# Shaping a minibinder against a GNAT family N-acetyltransferase

The binder covers a varied surface on its target, a GNAT family N-acetyltransferase: an exposed helix, a hydrophobic recess beside it, a glycine- and lysine-rich loop leading into another helix, and nearby strands and loops.

Target sequence: MLSISEATTNEQLDAVRTLIRTFVAWHRQRHNEDLALIDQYFDAKDFEAELAGLPGKYAPAKRGWLLLATYDGQAAGCVALREIDTQRCEMKRMFVYPEFQGKKVGRGLAETLIGEAKSLGYSTMLLDTSYRQVEALSLYASMGFKKIDPYYELPPELTNWLVFMQLSL

Starting minibinder, 82 residues: MKTFILKWKDIDGDDVELYVDKDIDLFFKDSDGEFFEIDEEIVLGLGEAYLAYLKDAADKGNERAKKAYKRFKKKYDEKQAQ

Structure prediction before any mutation:
Amino acid sequence: MLSISEATTNEQLDAVRTLIRTFVAWHRQRHNEDLALIDQYFDAKDFEAELAGLPGKYAPAKRGWLLLATYDGQAAGCVALREIDTQRCEMKRMFVYPEFQGKKVGRGLAETLIGEAKSLGYSTMLLDTSYRQVEALSLYASMGFKKIDPYYELPPELTNWLVFMQLSL
Amino acid sequence: MKTFILKWKDIDGDDVELYVDKDIDLFFKDSDGEFFEIDEEIVLGLGEAYLAYLKDAADKGNERAKKAYKRFKKKYDEKQAQ
Repeated sequence: MLSISEATTNEQLDAVRTLIRTFVAWHRQRHNEDLALIDQYFDAKDFEAELAGLPGKYAPAKRGWLLLATYDGQAAGCVALREIDTQRCEMKRMFVYPEFQGKKVGRGLAETLIGEAKSLGYSTMLLDTSYRQVEALSLYASMGFKKIDPYYELPPELTNWLVFMQLSL
Repeated sequence: MKTFILKWKDIDGDDVELYVDKDIDLFFKDSDGEFFEIDEEIVLGLGEAYLAYLKDAADKGNERAKKAYKRFKKKYDEKQAQ
């Protein structure tokens, strides 16, 4: 049974840390031609600081939200929401363990996060992900996310590697 | 009429299919059978099958396919040069 809730306990936050680390390892292995770009995007110092400080910018006090999905009591996936400004939020850190495919975990996480973003008063949800992430891009497109130009500055090699999308809330 | 290009799995393992119409507009069809229009950047990571379709349609005289092939091929090659 799929259950989606805010990650608040130490155990829940540790499960999210494991999911996010597993995502990066999975991405590196699956898209190994992009290792330099992956390591640049997931800068080791900033990445470890984010994980150590969870929920950090995803905390409700920061108008964020950090979700953990469990399936039959096992950690299955995660996603986060952070504030960009009063009107715009960002979906980040979406990952679903491959063994939980067929369980609607990714869609459930995204739908729950969108619902919270609307409840918090955001009018726009933004995201970025590598063009390699075809499975995630497929889900986002099916939910109404549309391709846009970059919404923050990055080195050209990263902006060329990423796809930026938005959803009107 | 839409022409089927390829099928793959989304993040949840659900089938997604790529279709192209005569005007070279791109569509996904989800596992519920619903079509929705998409931007070509969404399929850069699956681009080989789409490029093959565009080249064949261009060789058969489809002028929109010729333009789309040139444009998409440039984007695709730029991504590979990273």

Every structure and outcome here comes from computation, with nothing measured in an assay. Each step applies swaps to the parent sequence, the best design so far. Swapped residues belong to the binder, and the residues they touch to the target.

## The exposed helix and the recess beside it

The first step is Phe36Ser/Ile42Val/Leu46Lys. Phe36 rests on the target's Ala141 and Ser142, Ile42 on Leu137 and Met165, and Leu46 on Val134. The variant is predicted to lose much of its affinity. No reliable bound arrangement emerges, perhaps because three hydrophobic contacts are disturbed together.

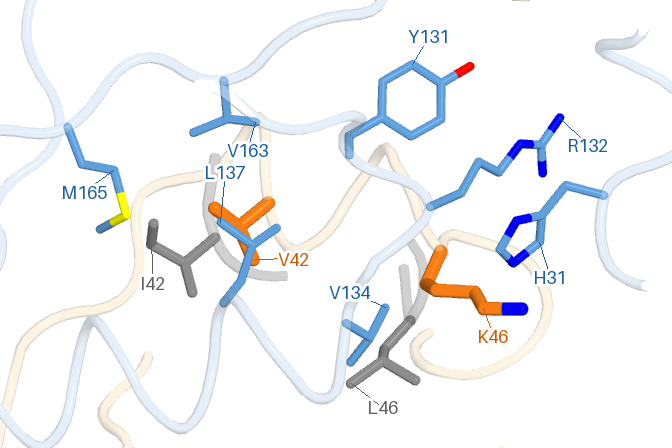
Ile42Val/Leu46Lys near target Val134, Leu137 and Met165, with old side chains gray, new ones orange and target residues blue. In every panel, a dashed line is a polar contact in that particular model; the text goes by what most predictions agree on, which may be fewer bonds.

Ile11Met/Leu46Tyr/Lys79Arg follows. Ile11 sits among Met94, Glu135, Ala136 and Leu139, Leu46 meets Val134, and Lys79 lies against Tyr131 and Asn160. The combination is a predicted improvement and becomes the parent sequence. Met11 reaches farther, to Phe95 and Val96, Tyr46 adds hydrogen bonds to Arg30 and Glu135, and Arg79 preserves lysine's contacts. Fuller packing and the new bonds may both contribute.

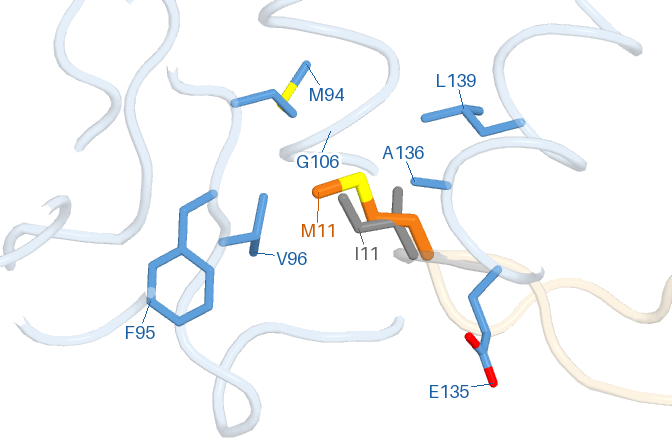
Ile11Met among target Met94, Phe95, Val96 and Leu139.

In Val16Met/Glu41Arg/Gly45Ser, the original valine touches Ser138, the glutamate forms a salt bridge with Lys147, and the glycine skims Tyr131 and Val134. Modeling suggests that the binder loses a great deal of affinity. It finds no convincing placement, so repulsion between Arg41 and the target's Lys147 is only a possible cause.

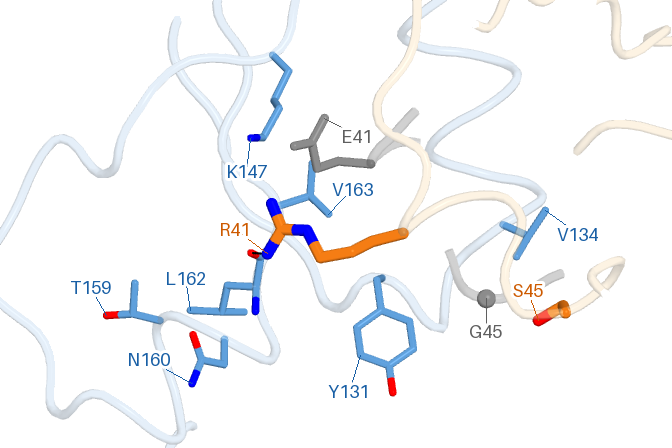
Glu41Arg/Gly45Ser near target Tyr131, Val134 and Lys147.

Gly13Asn/Gly45Lys/Tyr46Asn replaces two glycines with marginal contacts and the tyrosine bonded to Arg30 and Glu135. By prediction, this variant may well bind far less tightly than the parent sequence. Asn13 meets Gln101, but Asn46 loses both bonds, and Lys45 brings positive charge close to Arg30, probably compounding the loss.

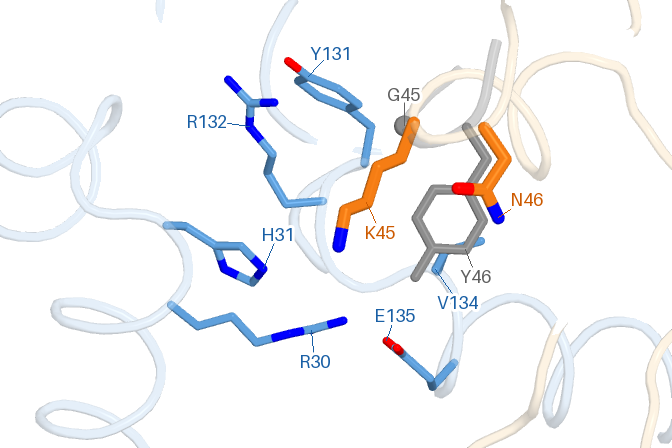
Gly45Lys/Tyr46Asn near target Arg30, Arg132, Val134 and Glu135.

Phe28Leu/Phe36His/Asp56Lys alters two rings that share Ala141, with Phe28 also on Ser138 and Phe36 on Ser142. Asp56 has no lasting contact. Against the target, these swaps make for a better binder in the model, and they are carried forward. Leu28 and His36 keep the serine contacts but release Ala141, while Lys56 stays unengaged. Less bulk may suit this partly polar patch, though the contacts do not explain the gain.

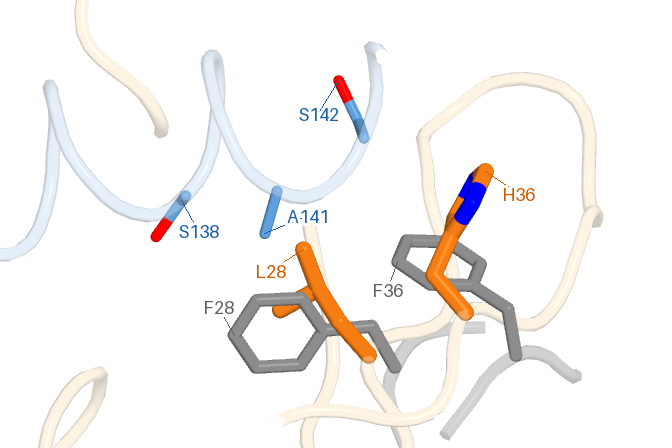
Phe28Leu/Phe36His beside target Ser138, Ala141 and Ser142.

## The binder's hairpin and its surroundings

Asp10Thr/His36Tyr/Gln82Phe changes the histidine on Ser142 and two peripheral residues, Asp10 near Ser138 and Gln82 near Leu37. Should it be adopted, the target is expected to be held more weakly. Thr10 now touches Ser138 and Leu139, Tyr36 reaches Ala141, and Phe82 meets Leu37. This extra packing may not repay a lost backbone hydrogen bond between binder Glu37 and target Lys146.

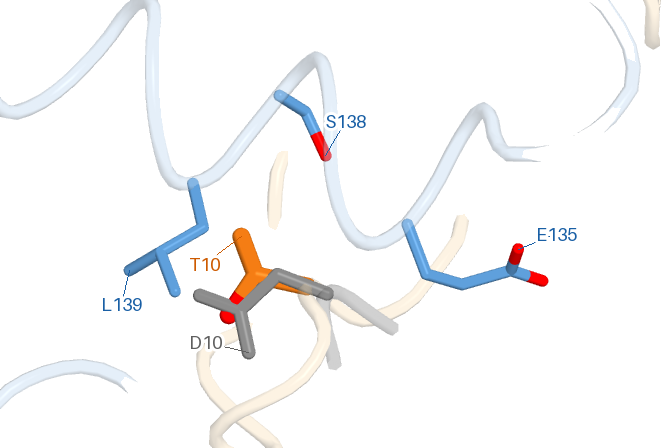
Asp10Thr beside target Glu135, Ser138 and Leu139.

Next is Asp12Leu/Asp30Asn/Glu41Asp. Asp12 hydrogen-bonds to the backbone of Val105, Gly106 and Arg107, Asp30 grazes Ser142, and Glu41 lies on Lys147 and Val163. The variant is predicted to lose affinity sharply. Asn30 bonds to Ser142 and Asp41 pairs with Lys147, but Leu12 gives up all three of those backbone bonds, and binder Asp14 loses its salt bridge to Lys104. Aspartate probably suits position 12 because its carboxylate caps the exposed amide groups where a target helix begins.

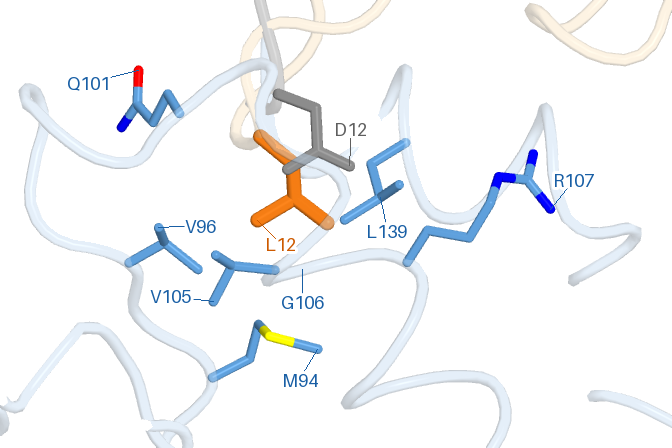
Asp12Leu near target Val96, Val105, Gly106 and Arg107.

Asp10Glu/Asp30Asn/Asp39Gly replaces two aspartates at the fringe of the exposed helix and a third against Lys147. This is likely a major setback for modeled affinity. Without a dependable complex the cause is unclear, although glycine could loosen the binder's loop.

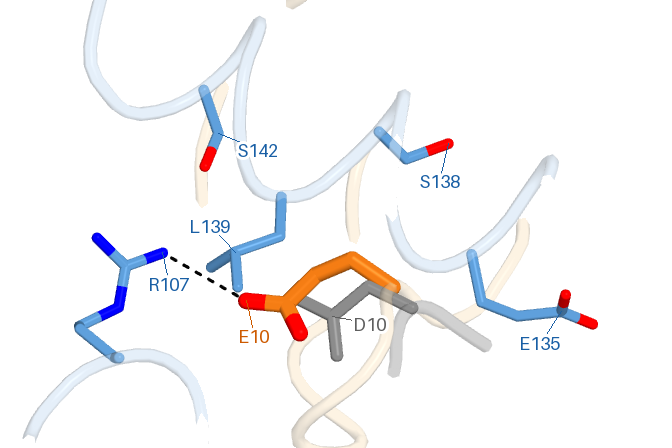
Asp10Glu near target Arg107, Glu135, Ser138 and Leu139.

## Around the target's Tyr131 and Val134

Tyr46Lys/Gln80Glu/Ala81Ser exchanges the tyrosine bonded to Arg30 and Glu135, plus two residues without steady partners. Modeling suggests that the binder roughly retains its affinity, and the parent sequence stays. Lys46 keeps only Val134, while Glu80 gains a hydrogen bond to Tyr131 and a salt bridge to Arg132. These may offset the lost tyrosine bonds.

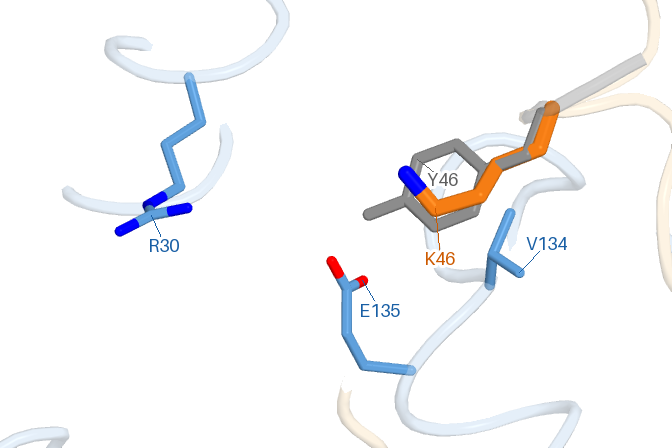
Tyr46Lys beside target Arg30, Val134 and Glu135.

In Asp14Glu/Gly45Asn/Arg79Gln, the aspartate pairs with Lys104, the glycine skims Val134, and the arginine lies along Tyr131 and Asn160. The computed variant may well bind much less tightly than the parent sequence. Glu14 keeps the salt bridge, and Gln79 still bonds to Asn160 but packs less. Asn45 engages Tyr131, Arg132 and Val134, while binder Ile42 leaves Leu137 and Met165, suggesting a costly shift of their loop.

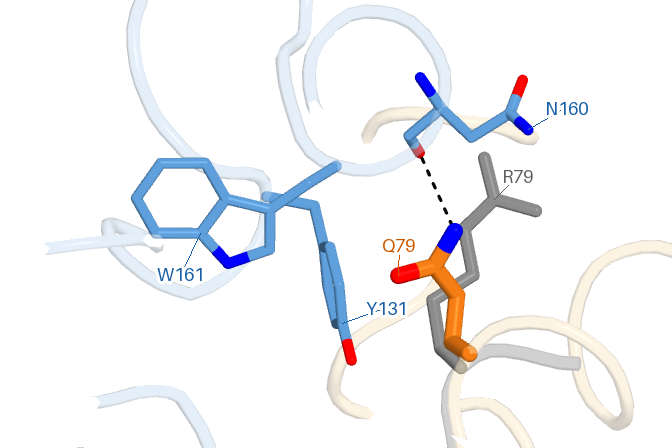
Arg79Gln beside target Tyr131, Asn160 and Trp161.

Asp12Ala/Ile42Leu/Arg79Tyr changes the helix cap, the contact with Leu137 and Met165, and the partner of Asn160. Together they make for a far worse predicted binder. Ala12 cannot cap the helix, Leu42 only brushes its patch, and Tyr79 trades Asn160 for Arg132. Any of these losses could matter.

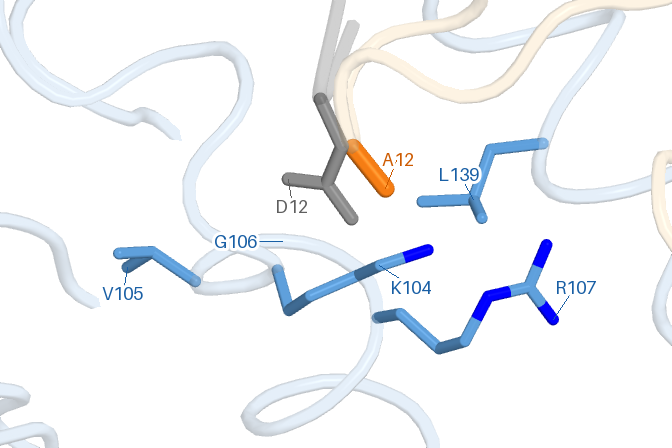
Asp12Ala near target Lys104, Val105, Gly106 and Arg107.

## The binder's sheet and the rim of the interface

His36Leu/Ile38Met/Tyr46Asn involves the histidine on Ser142, an isoleucine grazing Ala141, and the tyrosine bridging Arg30 and Glu135. Should these swaps be adopted, the predicted hold on the target weakens. Leu36 keeps Ser142, Met38 has no steady partner, and Asn46 touches only Val134, probably being too short to make tyrosine's bonds.

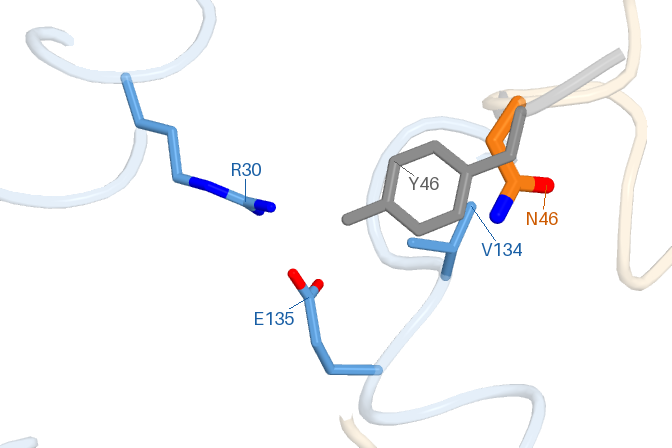
Tyr46Asn beside target Arg30, Val134 and Glu135.

Lys9Tyr/Asp30Leu/Ser31Gln alters residues that lightly touch Glu135, Ser142 and Lys104, respectively. The variant is expected to lose a large share of its affinity. Leu30 settles on Ser142, while binder His36 loses that contact and binder Glu37 its bond to Lys146. Leucine may displace its neighbors, though that hardly explains so large a drop.

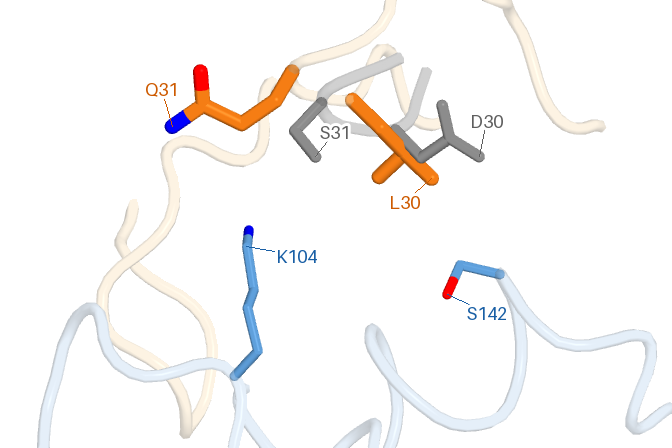
Asp30Leu/Ser31Gln near target Lys104 and Ser142.

Asp14Gln/Glu41Tyr/Arg79His replaces three charged residues: Asp14 paired with Lys104, Glu41 on Lys147 and Val163, and Arg79 on Tyr131 and Asn160. It is likely a setback for computed affinity. His79 preserves arginine's contacts, but Gln14 loses the salt bridge and Tyr41 leaves Val163. Removing acids beside two target lysines is a plausible cause.

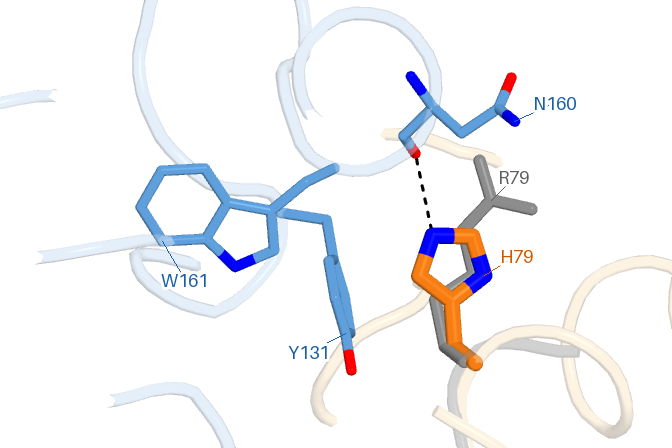
Arg79His beside target Tyr131, Asn160 and Trp161.

Trp8Tyr/Asp12Pro/Gly45Ala changes a tryptophan that rests on Val134 and bonds to Ser138, along with the capping aspartate and the glycine near Tyr131. Modeling suggests a steep loss of affinity. No trustworthy complex forms, possibly because proline lacks both the carboxylate and a backbone amide hydrogen.

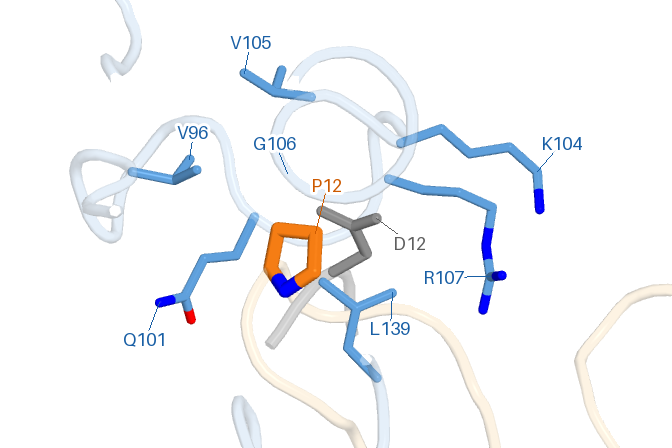
Asp12Pro near target Lys104, Val105, Gly106 and Arg107.

In Leu28Phe/Leu44Val/Arg79Ala, Leu28 starts on Ser138, Leu44 on Tyr131, and Arg79 on Tyr131 and Asn160. As modeled, the variant may well bind far less tightly than the parent sequence. Phe28 regains Ala141 and Val44 keeps Tyr131, but Ala79 loses Asn160, and binder Tyr46 its bond to Glu135. Shorter side chains may leave this rim poorly supported.

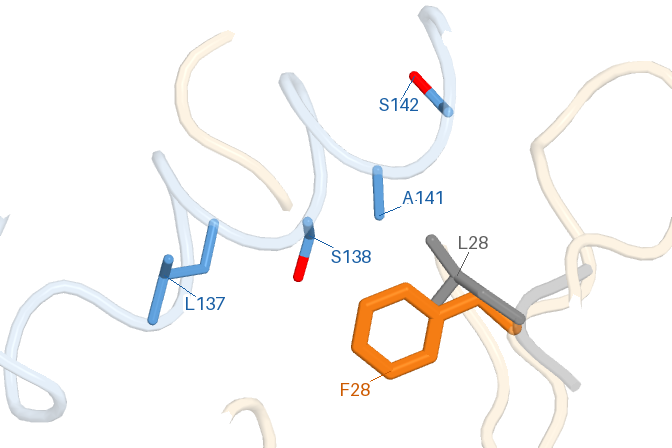
Leu28Phe beside target Leu137, Ser138, Ala141 and Ser142.

## The whole interface

The best design carries Ile11Met/Leu46Tyr/Lys79Arg and Phe28Leu/Phe36His/Asp56Lys. It has a confidently modeled interface and is predicted to bind far better than the start.

Final sequence: MKTFILKWKDMDGDDVELYVDKDIDLFLKDSDGEFHEIDEEIVLGYGEAYLAYLKKAADKGNERAKKAYKRFKKKYDERQAQ

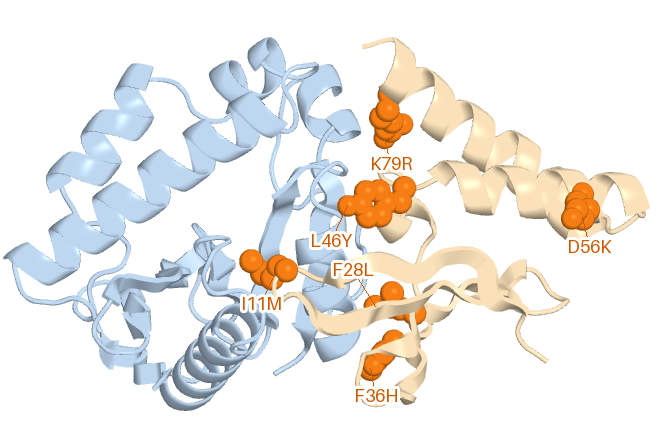
The final complex, with the target pale blue, the binder pale orange and side chains that differ from the start as orange spheres.

The predictions favor a binder with flexible, hydrophobic Met11 in the recess, Asp12 capping the target helix, and Trp8 bonded to target Ser138. They favor acids at positions 14, 39 and 41 near the target's lysines, hydrophobic Ile42 and Leu44, and a long basic residue at 79. Moderately sized Leu28 and His36 suit the exposed helix. Tyr46 supplies two hydrogen bonds, though new contacts elsewhere may compensate for them.

Because swaps come in groups, single-position preferences remain inferences. With that caution, the predictions disfavor replacing Asp12, enlarging Gly45, shortening Arg79, or adding contacts at the fringe that displace existing ones.